Engineer: The target is a CS domain-containing protein from Cryptosporidium, possibly one domain of a longer chain. The binder is a 76-residue minibinder. Here are the two chains.
Target sequence: MIYENSGDECEDYKWNQTDNELTCEVRIVHIYKKYMELRDNNFNLEKTSLNDIKRLLRVEMKTNYIKICIDKECIFLKDLYLEINVEYSTWYIDESSELSKEKNGEMKSFNLALVMEKKRPSIWNKCFKSDKPIDLSKITSKKRFNEFDEKSKMDIMRTIYKRENNNNNNNIDNIHNILKEAWNKENSPFKGVEYDPELVKKMLS
Starting binder sequence: SKKVKKEIEAIKKALEEFQQSDLQNSREGRQLFKILHRLEKMLHRKYPDDPKELEEKLKKFKDFVKDVVELLKKSQ

Structure prediction before any mutation:
């Protein structure tokens, strides 16, 4: 279930949650810049390759903390509010986040997305122990499409139609093609099971 | 089983190598990693009881990961 007001944002990261999952988008380039500028007056981010930063990035996700290093410098270390299931948690680099664009003032950057499975399904009032707690009484479920008035339904449908006409799914089509080809190989672990694009779509959400 | 644990660790290593690769510079690479990670998670829930059958399925999943990575490389 998707909730509203179920997370928070600060200068360095933005987080949100479901009953089972906690997502944190970390402004990792912004944090790195601040850290290096404090330690080296001659540091110049403009001369640092973003690809080199990505290559030097090391993320440690543990049951009760997150540690992120770039080039052996620990730039982010935070205790989690509650425990996560490390085996089912992951991270990835996100170059399209609005957070990275607005916070950095840069035309191009990247964020680090943490996707954490909660050890126990619950609603957390903090992502990390150092956070200010959110007000749990303000958490609401998103309104379903059928619950909107007819005018709002029309506006939503126009938005969906415009998005489909912009053909924003070219990279998702490539993903389906790659997965389907591997899925249908003779040695596939999925032999006898038909490829299901809707399952893959859910895994991306 | 020692053989089953060896295959599980080999899969995790292959996923880690993909996660740390330059293929993660593309949106497709990042999205495929997320899908593969979640597919591995689903396989953990549905393991066969027979250790030999489980070992074979895990070896096939390891090859599946490699096939996805190679296909992604070709598409780049």
């Amino acid at each position: 279930m998707i909730y509203e007001n179920s997370g928070d944002e600060c200068e360095d990261y933005k987080w949100n949650q479901t009953d089972n999952e906690l997502t944190c988008e970390v402004r990792i380039v912004h944090i790195y810049k601040k850290y290096m500028e404090l330690r080296d007056n001659n540091f110049n981010l403009e001369k640092t390759s973003l690809n080199d930063i990505k290559r030097l990035l090391r993320v440690e996700m543990k049951t009760n903390y997150i540690k992120i290093c770039i080039d052996k410098e620990c730039i982010f270390l935070k205790d989690l509010y509650l425990e996560i299931n490390v085996e089912y948690s992951t991270w990835y680099i996100d170059e399209s986040s609005e957070l990275s664009k607005e916070k950095n003032g840069e035309m191009k950057s990247f964020n680090l997305a943490l996707v954490m499975e909660k050890k126990r399904p619950s609603i957390w009032n903090k992502c990390f122990k150092s956070d200010k707690p959110i007000d749990l009484s303000k958490i609401t479920s998103k309104k379903r499409f059928n619950e909107f008035d007819e005018k709002s339904k029309m506006d939503i449908m126009r938005t969906i139609y415009k998005r489909e006409n912009n053909n924003n799914n070219n990279n998702i089509d490539n993903i389906h093609n790659i997965l389907k080809e591997a899925w249908n190989k003779e040695n596939s672990p999925f032999k006898g099971v038909e490829y299901d694009p809707e399952l893959v779509k859910k895994m991306l959400s | 089983s020692k053989k089953v644990k060896k295959e599980i660790e080999a899969i995790k290593k292959a996923l880690e190598e993909f996660q740390q690769s330059d293929l993660q510079n593309s949106r497709e690479g990042r999205q495929l990693f997320k899908i593969l990670h979640r597919l591995e998670k689903m396989l953990h829930r549905k393991y066969p009881d027979d250790p030999k059958e489980l070992e074979e399925k895990l070896k096939k999943f390891k090859d599946f990961v490699k096939d996805v990575v190679e296909l992604l490389k070709k598409s780049q």
How does the starting design sit?

Analyst: It uses three helices. Binder helix 2 supplies much of the interface: L32, I35, L39 and M42 rest among target residues I175, I178, L179, V200, M203 and L204, while K34 and R38 hydrogen-bond to the backbone of L204 and M203. On helix 3, F61 and F64 meet target P189 and F190, L71 and L72 meet I178, and D67 forms a salt bridge with K185. Helix 1 contributes Q19, which hydrogen-bonds to the backbone of target W91. Structures and binding verdicts alike come from computation, not from experiments.

Engineer: Take R38K first. The binder's R38 lies against target M203 and hydrogen-bonds to its backbone. Will the replacement let the binder engage the target more strongly?

Analyst: No, the prediction is about equal strength, so the starting design stays the best design so far. K38 keeps both the contact with M203 and the hydrogen bond to its backbone. Lysine is also long and positively charged, which probably explains why so little changes.

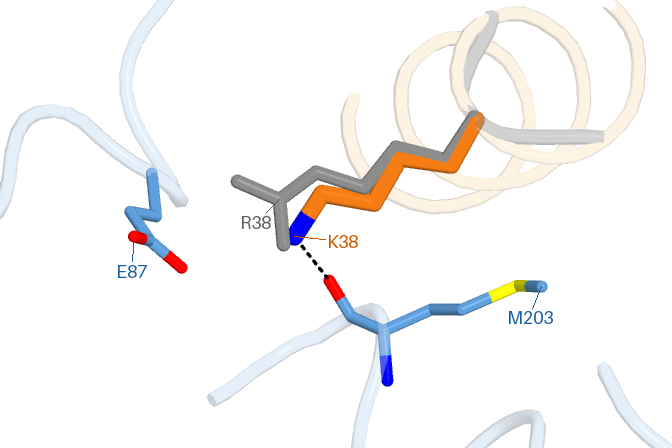
Close-up of R38K with the old binder laid onto the new pose, old side chain gray, new one orange, and target residues, including E87 and M203, blue. Throughout, dashed lines are the polar contacts of just the one model drawn; the text counts only contacts that most of the models share.

Engineer: Next is a variant with two replacements, R38W and L71E. R38 has the M203 contacts just described, and L71 sits against target I178, E181 and A182. I'm tempted to drop it from the panel. Would that mean missing a better predicted binder?

Analyst: No, drop it; predicted binding declines, and neither replacement is kept. W38 reaches target L199 and M203 but loses the backbone hydrogen bond. E71 still touches I178, yet now sits near E181, another acid. Repulsion between those like charges is a plausible cost, though the pair can't be separated.

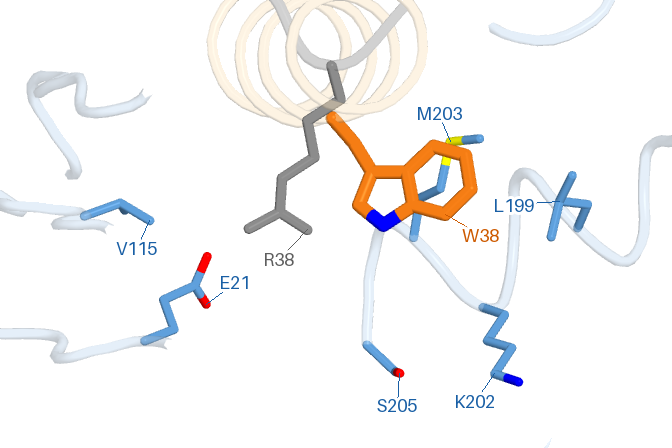
Close-up of R38W, with target residues including L199 and M203.

Engineer: Now Q31E with L39V. Q31 hydrogen-bonds to target N171 and touches I175 and L204; L39 touches F190 and M203. Is this variant predicted to bind less or more avidly than the best design so far?

Analyst: Less avidly, by prediction, so the starting design still leads. E31 keeps I175 and L204 but loses the hydrogen bond to N171. V39 keeps M203 but no longer reaches F190, and valine's smaller side chain may be why. Elsewhere, the D67 salt bridge with target K185 is also lost, so the blame can't be assigned to one position.

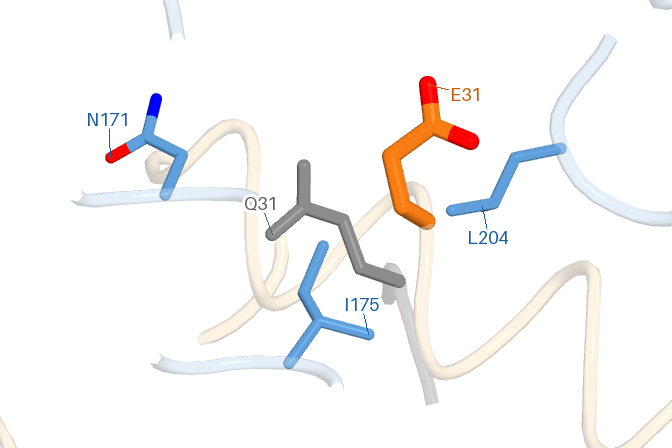
Close-up of Q31E, with target residues N171, I175 and L204.

Engineer: Then I8A plus I35V. I8 has no steady target contact, while I35 rests against target L179, V200, M203 and L204. What does this variant do to predicted binding?

Analyst: It enhances it, and both replacements are carried forward. A8 still has no steady contact, and V35 touches the same four residues as before. Nearby, K57 gains target P189 and F64 gains L179. Those gains fit the improvement, but the contacts don't show which replacement produces it.

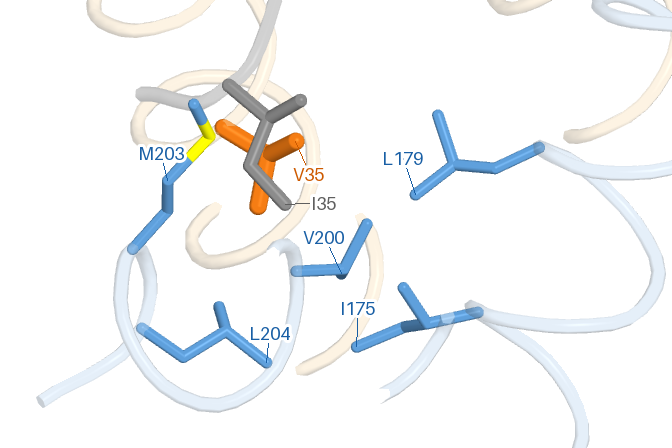
Close-up of I35V, with target residues including L179, V200, M203 and L204.

Engineer: With A8 and V35 in place, R38K comes up again. R38 still touches M203 and hydrogen-bonds to its backbone. Claim: this variant is a better predicted binder than the best design so far. Agree or disagree?

Analyst: Disagree; the prediction is about equal, and R38 stays. K38 again preserves both interactions with target M203. The likely reading is that either long, basic side chain serves here.

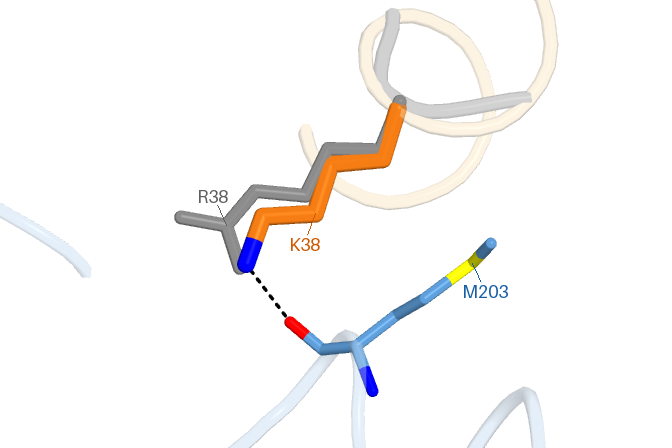
Close-up of R38K with the old binder laid onto the new pose, showing target M203.

Engineer: The next variant carries E9K and E40M. Neither glutamate has a steady target contact. Is it worth synthesizing if my goal is tighter binding?

Analyst: Likely worth it, on the prediction: it ranks better and becomes the best design so far, with both replacements kept. K9 now lies against target E87, where opposite charges should suit each other, and M40 lies against Y88. H37 also gains a hydrogen bond to the backbone of Y88. Some contacts disappear, including Q31's hydrogen bond to N171, without cancelling the predicted gain. The two replacements aren't tested apart.

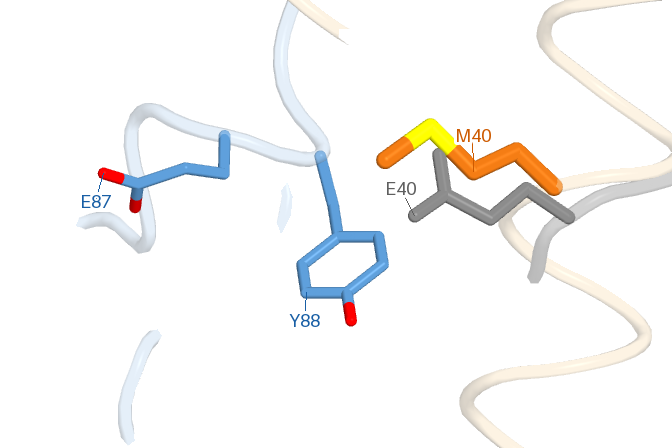
Close-up of E40M, with target residues E87 and Y88.

Engineer: R45L is a single replacement. In the current design, R45 forms salt bridges with target E21 and E117. Will leucine let the binder engage the target more strongly?

Analyst: No, far less strongly, according to the prediction, so R45 stays. L45 has no steady target contact. An uncharged side chain can't form salt bridges with those two acids, and that loss is the likeliest cause. A8 also loses its contact with E87.

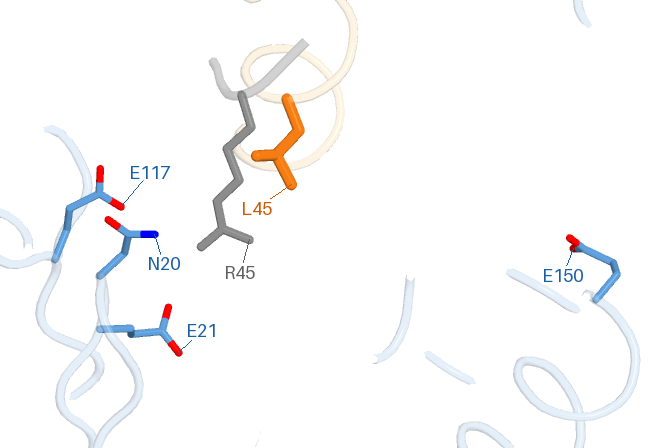
Close-up of R45L, with target residues including E21 and E117.

Engineer: What about D67S? D67 touches target K185 and forms a salt bridge with it. I'm tempted to drop this variant. Would that mean missing a better predicted binder?

Analyst: No, it is predicted to bind about the same, and D67 stays. S67 still touches K185 and hydrogen-bonds to it. That remaining polar link may be enough to offset the lost charge pairing. S75 also loses its hydrogen bond to target N174, with no clear predicted penalty.

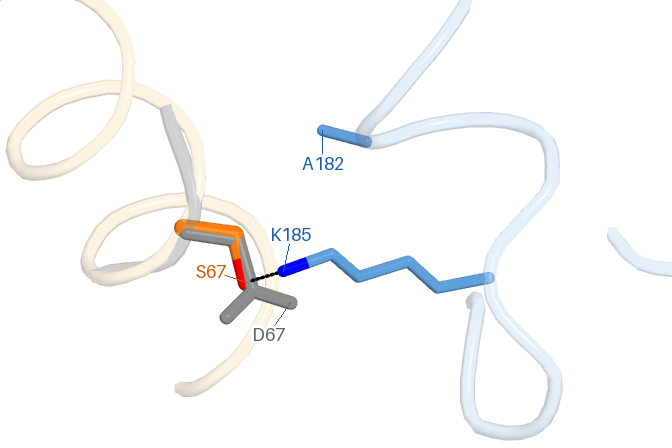
Close-up of D67S, with target residues A182 and K185.

Engineer: Now L43D and S75D together. L43 rests against target F190, and S75 hydrogen-bonds to N174. Is this variant predicted to bind less or more avidly than the best design so far?

Analyst: Much less avidly, by prediction, and neither replacement is kept. D43 has no steady target contact, and D75 has only a slight one with I178. Swapping a greasy side chain for a charged one beside aromatic F190 is a likely part of the problem. Helix 1 loses contacts too, so the pair leaves the cause shared.

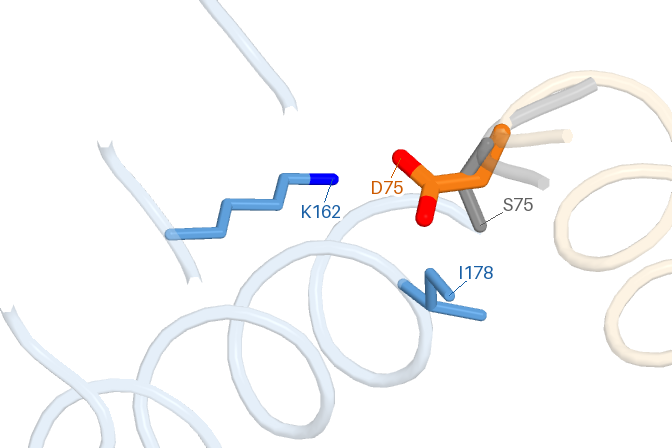
Close-up of S75D with the old binder laid onto the new pose, showing target K162 and I178.

Engineer: K9R and L39Y come next. K9 lies against target E87; L39 touches W183, F190 and M203. What does the pair do to predicted binding?

Analyst: It leaves predicted binding about unchanged, so K9 and L39 remain. R9 keeps E87 and adds a salt bridge with it. Y39 holds the same three target residues, perhaps because tyrosine's aromatic ring also suits greasy surroundings. A compensating gain and loss within the pair can't be excluded.

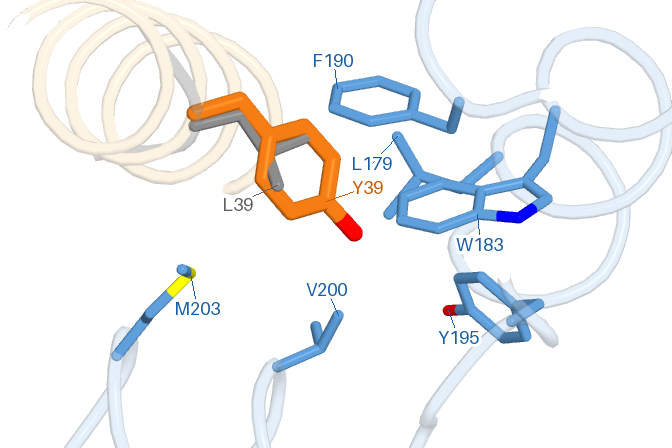
Close-up of L39Y, with target residues including W183, F190 and M203.

Engineer: Consider M40Q with K41Y. M40 rests against target Y88, and K41 forms salt bridges with E21 and E117. Claim: this variant is a better predicted binder than the best design so far. Agree or disagree?

Analyst: Disagree; it is predicted to be far worse, and both original residues stay. Q40 makes only a slight contact with E87, and Y41 only slight ones with N20, E21 and E117. Poor contact at two neighboring positions is the likely trouble, but the test doesn't say which matters more. H37 also loses its hydrogen bond to the backbone of Y88.

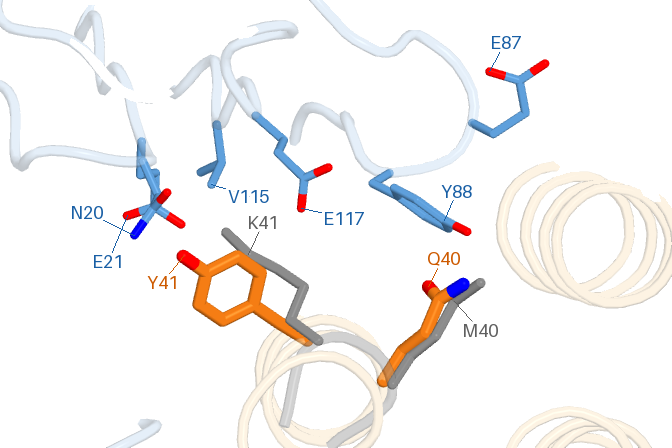
Close-up of K41Y and M40Q, with target residues including E21, E87, Y88 and E117.

Engineer: P48W and K57Y form the next variant. P48 has no steady target contact; K57 touches target P189 and hydrogen-bonds to its backbone. Is it worth synthesizing for tighter binding?

Analyst: Probably not; predicted binding looks unchanged, and the best design so far stands. W48 still finds no steady target contact. Y57 keeps P189 but loses the hydrogen bond, and its aromatic ring against proline may make up for that.

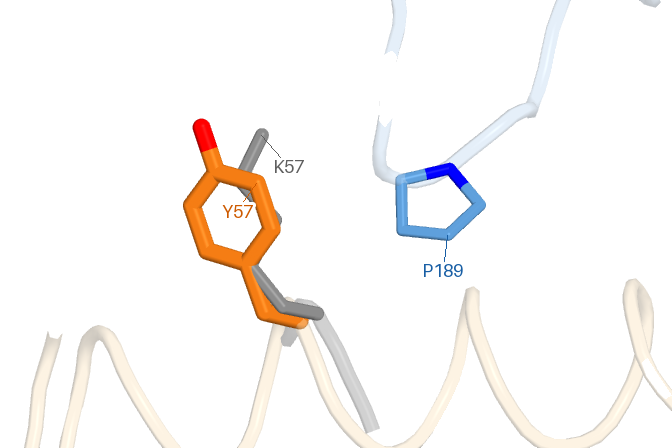
Close-up of K57Y, with target P189.

Engineer: Then V35A with H37K. V35 sits against target L179, V200 and L204. H37 hydrogen-bonds to the backbone of Y88 and touches Y88, T90 and V115. Will this variant engage the target more strongly?

Analyst: No, the prediction is far less strongly, so V35 and H37 stay. A35 makes only slight contact with L179, M203 and L204, and K37 has no steady contact at all. The whole binder shifts, and helix 1 loses contacts with E87 and Y88. Alanine's small side chain probably fills the greasy site poorly, but H37K may contribute just as much.

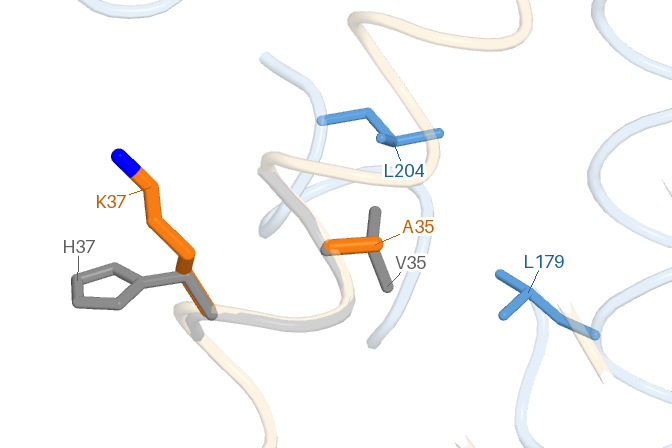
Close-up of V35A and H37K with the old binder laid onto the new pose, showing target L179 and L204.

Engineer: K5N and K41H are paired next. K5 lies against target E87, and K41 has its salt bridges with E21 and E117. I'm tempted to drop this variant. Would that mean missing a better predicted binder?

Analyst: No, drop it; predicted binding declines, and both lysines stay. N5 makes only slight contact with E87, and neutral asparagine offers that acid no opposite charge. H41 still touches E117 and hydrogen-bonds to it, but R45 loses its salt bridge with E21. The two replacements can't be ranked by blame.

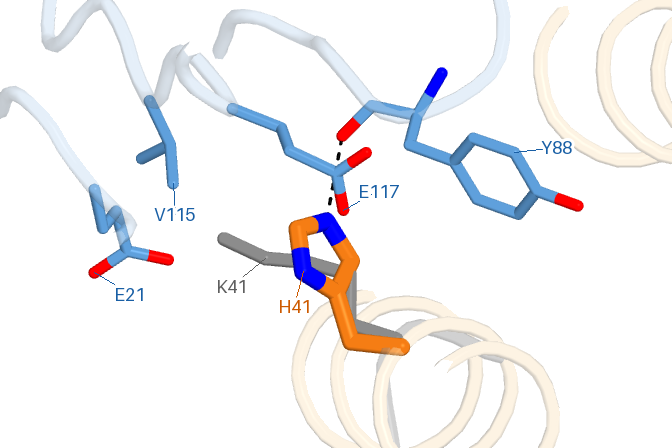
Close-up of K41H, with target residues E21, Y88, V115 and E117.

Engineer: Now R30E and V68F. R30 forms a salt bridge with target E95; V68 touches I178. Is this variant predicted to bind less or more avidly than the best design so far?

Analyst: Far less avidly, by prediction, and neither replacement is kept. E30 has no steady target contact, and an acid can't form a salt bridge with E95. F68 keeps I178 and adds L179, but L32 loses both of those residues. Charge reversal is a reasonable suspect, with V68F not cleared.

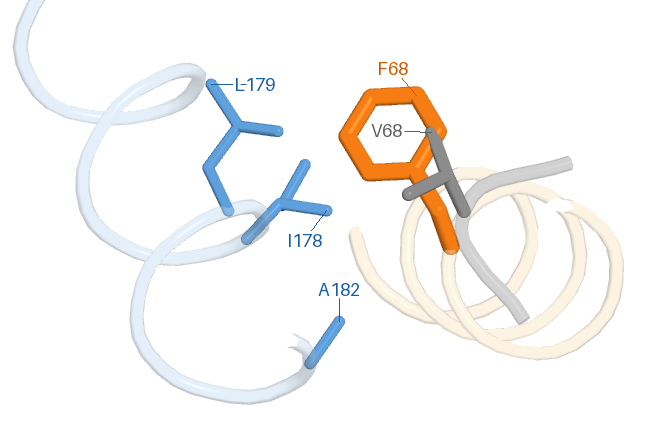
Close-up of V68F, with target residues I178, L179 and A182.

Engineer: K41L tests position 41 alone. K41 currently forms salt bridges with target E21 and E117. What does leucine do to predicted binding?

Analyst: It enhances it, and L41 joins the best design so far. L41 rests against Y88 and E117, while K34 gains L204 and H44 gains E117. Greasy contact with aromatic Y88 may be worth more here than the lysine's charge pairing, especially as R45 still pairs with both acids.

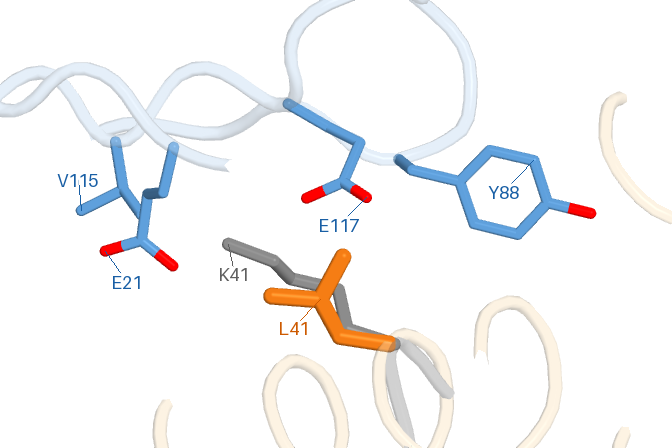
Close-up of K41L, with target residues E21, Y88, V115 and E117.

Engineer: F61H and L72Y follow. F61 rests against target P189 and F190, and L72 against I178. Claim: this variant is a better predicted binder than the best design so far. Agree or disagree?

Analyst: Disagree; it is predicted to be about equal, so F61 and L72 stay. H61 makes only slight contact with P189 and F190, while Y72 keeps I178. New K12 contacts with target V86 and an E28 hydrogen bond to N174 may compensate, though the contacts don't settle it.

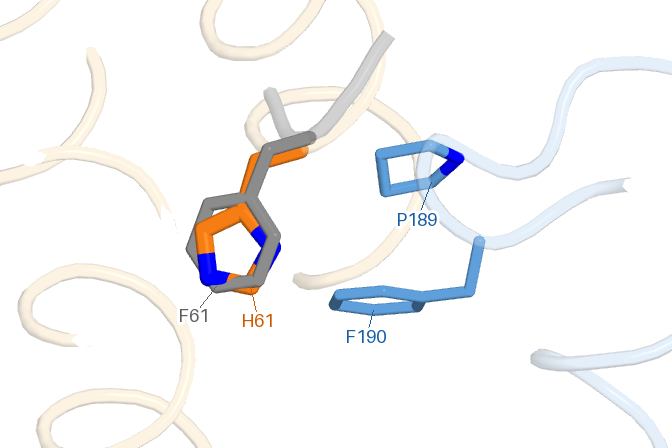
Close-up of F61H, with target residues P189 and F190.

Engineer: And Q19N with E56D? Q19 touches target W91 and hydrogen-bonds to its backbone; E56 has no steady target contact. Is this variant worth synthesizing for tighter binding?

Analyst: Probably not; predicted binding looks unchanged, and neither replacement is kept. N19 preserves both interactions with W91, and D56 still has no steady contact. Asparagine carries the same amide group as glutamine, which likely explains the tolerance.

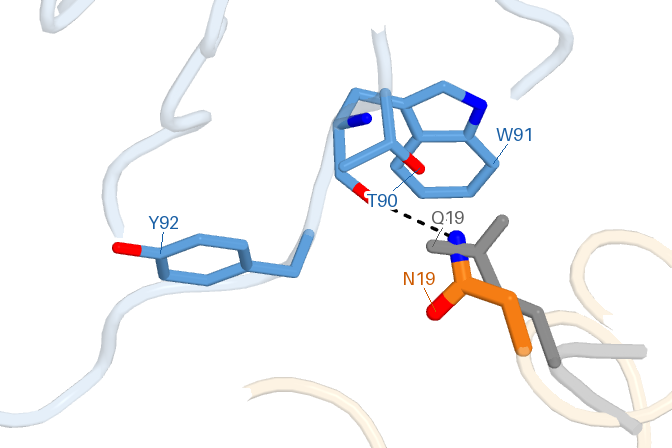
Close-up of Q19N, with target residues T90, W91 and Y92.

Engineer: With those variants settled, which design is the overall best?

Analyst: It is the starting design plus I8A, I35V, E9K, E40M and K41L, and it is predicted to bind far more strongly than the start.
Final binder sequence: SKKVKKEAKAIKKALEEFQQSDLQNSREGRQLFKVLHRLMLMLHRKYPDDPKELEEKLKKFKDFVKDVVELLKKSQ

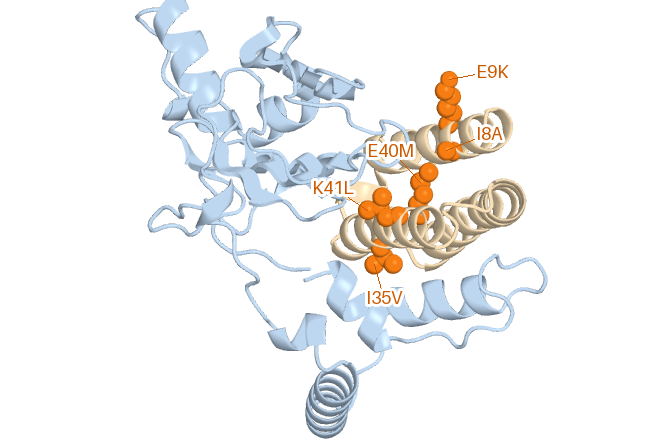
The whole final complex, target pale blue and binder pale orange, with the side chains that differ from the start as orange spheres.

Engineer: What does this target want from a binder?

Analyst: The predictions favor a greasy center on helix 2. L32, V35 and L39 face target residues such as I175, L179, V200 and M203. Valine works at 35, while alanine appears in a much weaker pair. At 39, tyrosine is tolerated in its pair; valine belongs to a losing one.

Beside that center, the target shows acids and an aromatic residue. Binder R45 should stay basic to meet E21 and E117; losing its charge is costly even as a single replacement. Its neighbor at 41 is different: leucine against Y88 is predicted to beat lysine. Methionine at 40 also reaches Y88, and lysines at 5 and 9 suit E87, though these rest on paired tests.

On helix 3, F61 and F64 cover P189 and F190, while L71, L72 and V68 line I178. Position 61 has some latitude, since histidine appears in a neutral pair. Several polar positions are forgiving too: lysine can replace R38, serine can replace D67, and asparagine is tolerated at 19.

What to avoid is an acid where the binder meets greasy residues or target acids. L43D, L71E and R30E all appear in losing variants, each with a partner, so the warning is strong but not isolated. Finally, a lost contact isn't a verdict in itself: K41L gives up two salt bridges and is still predicted to bind better.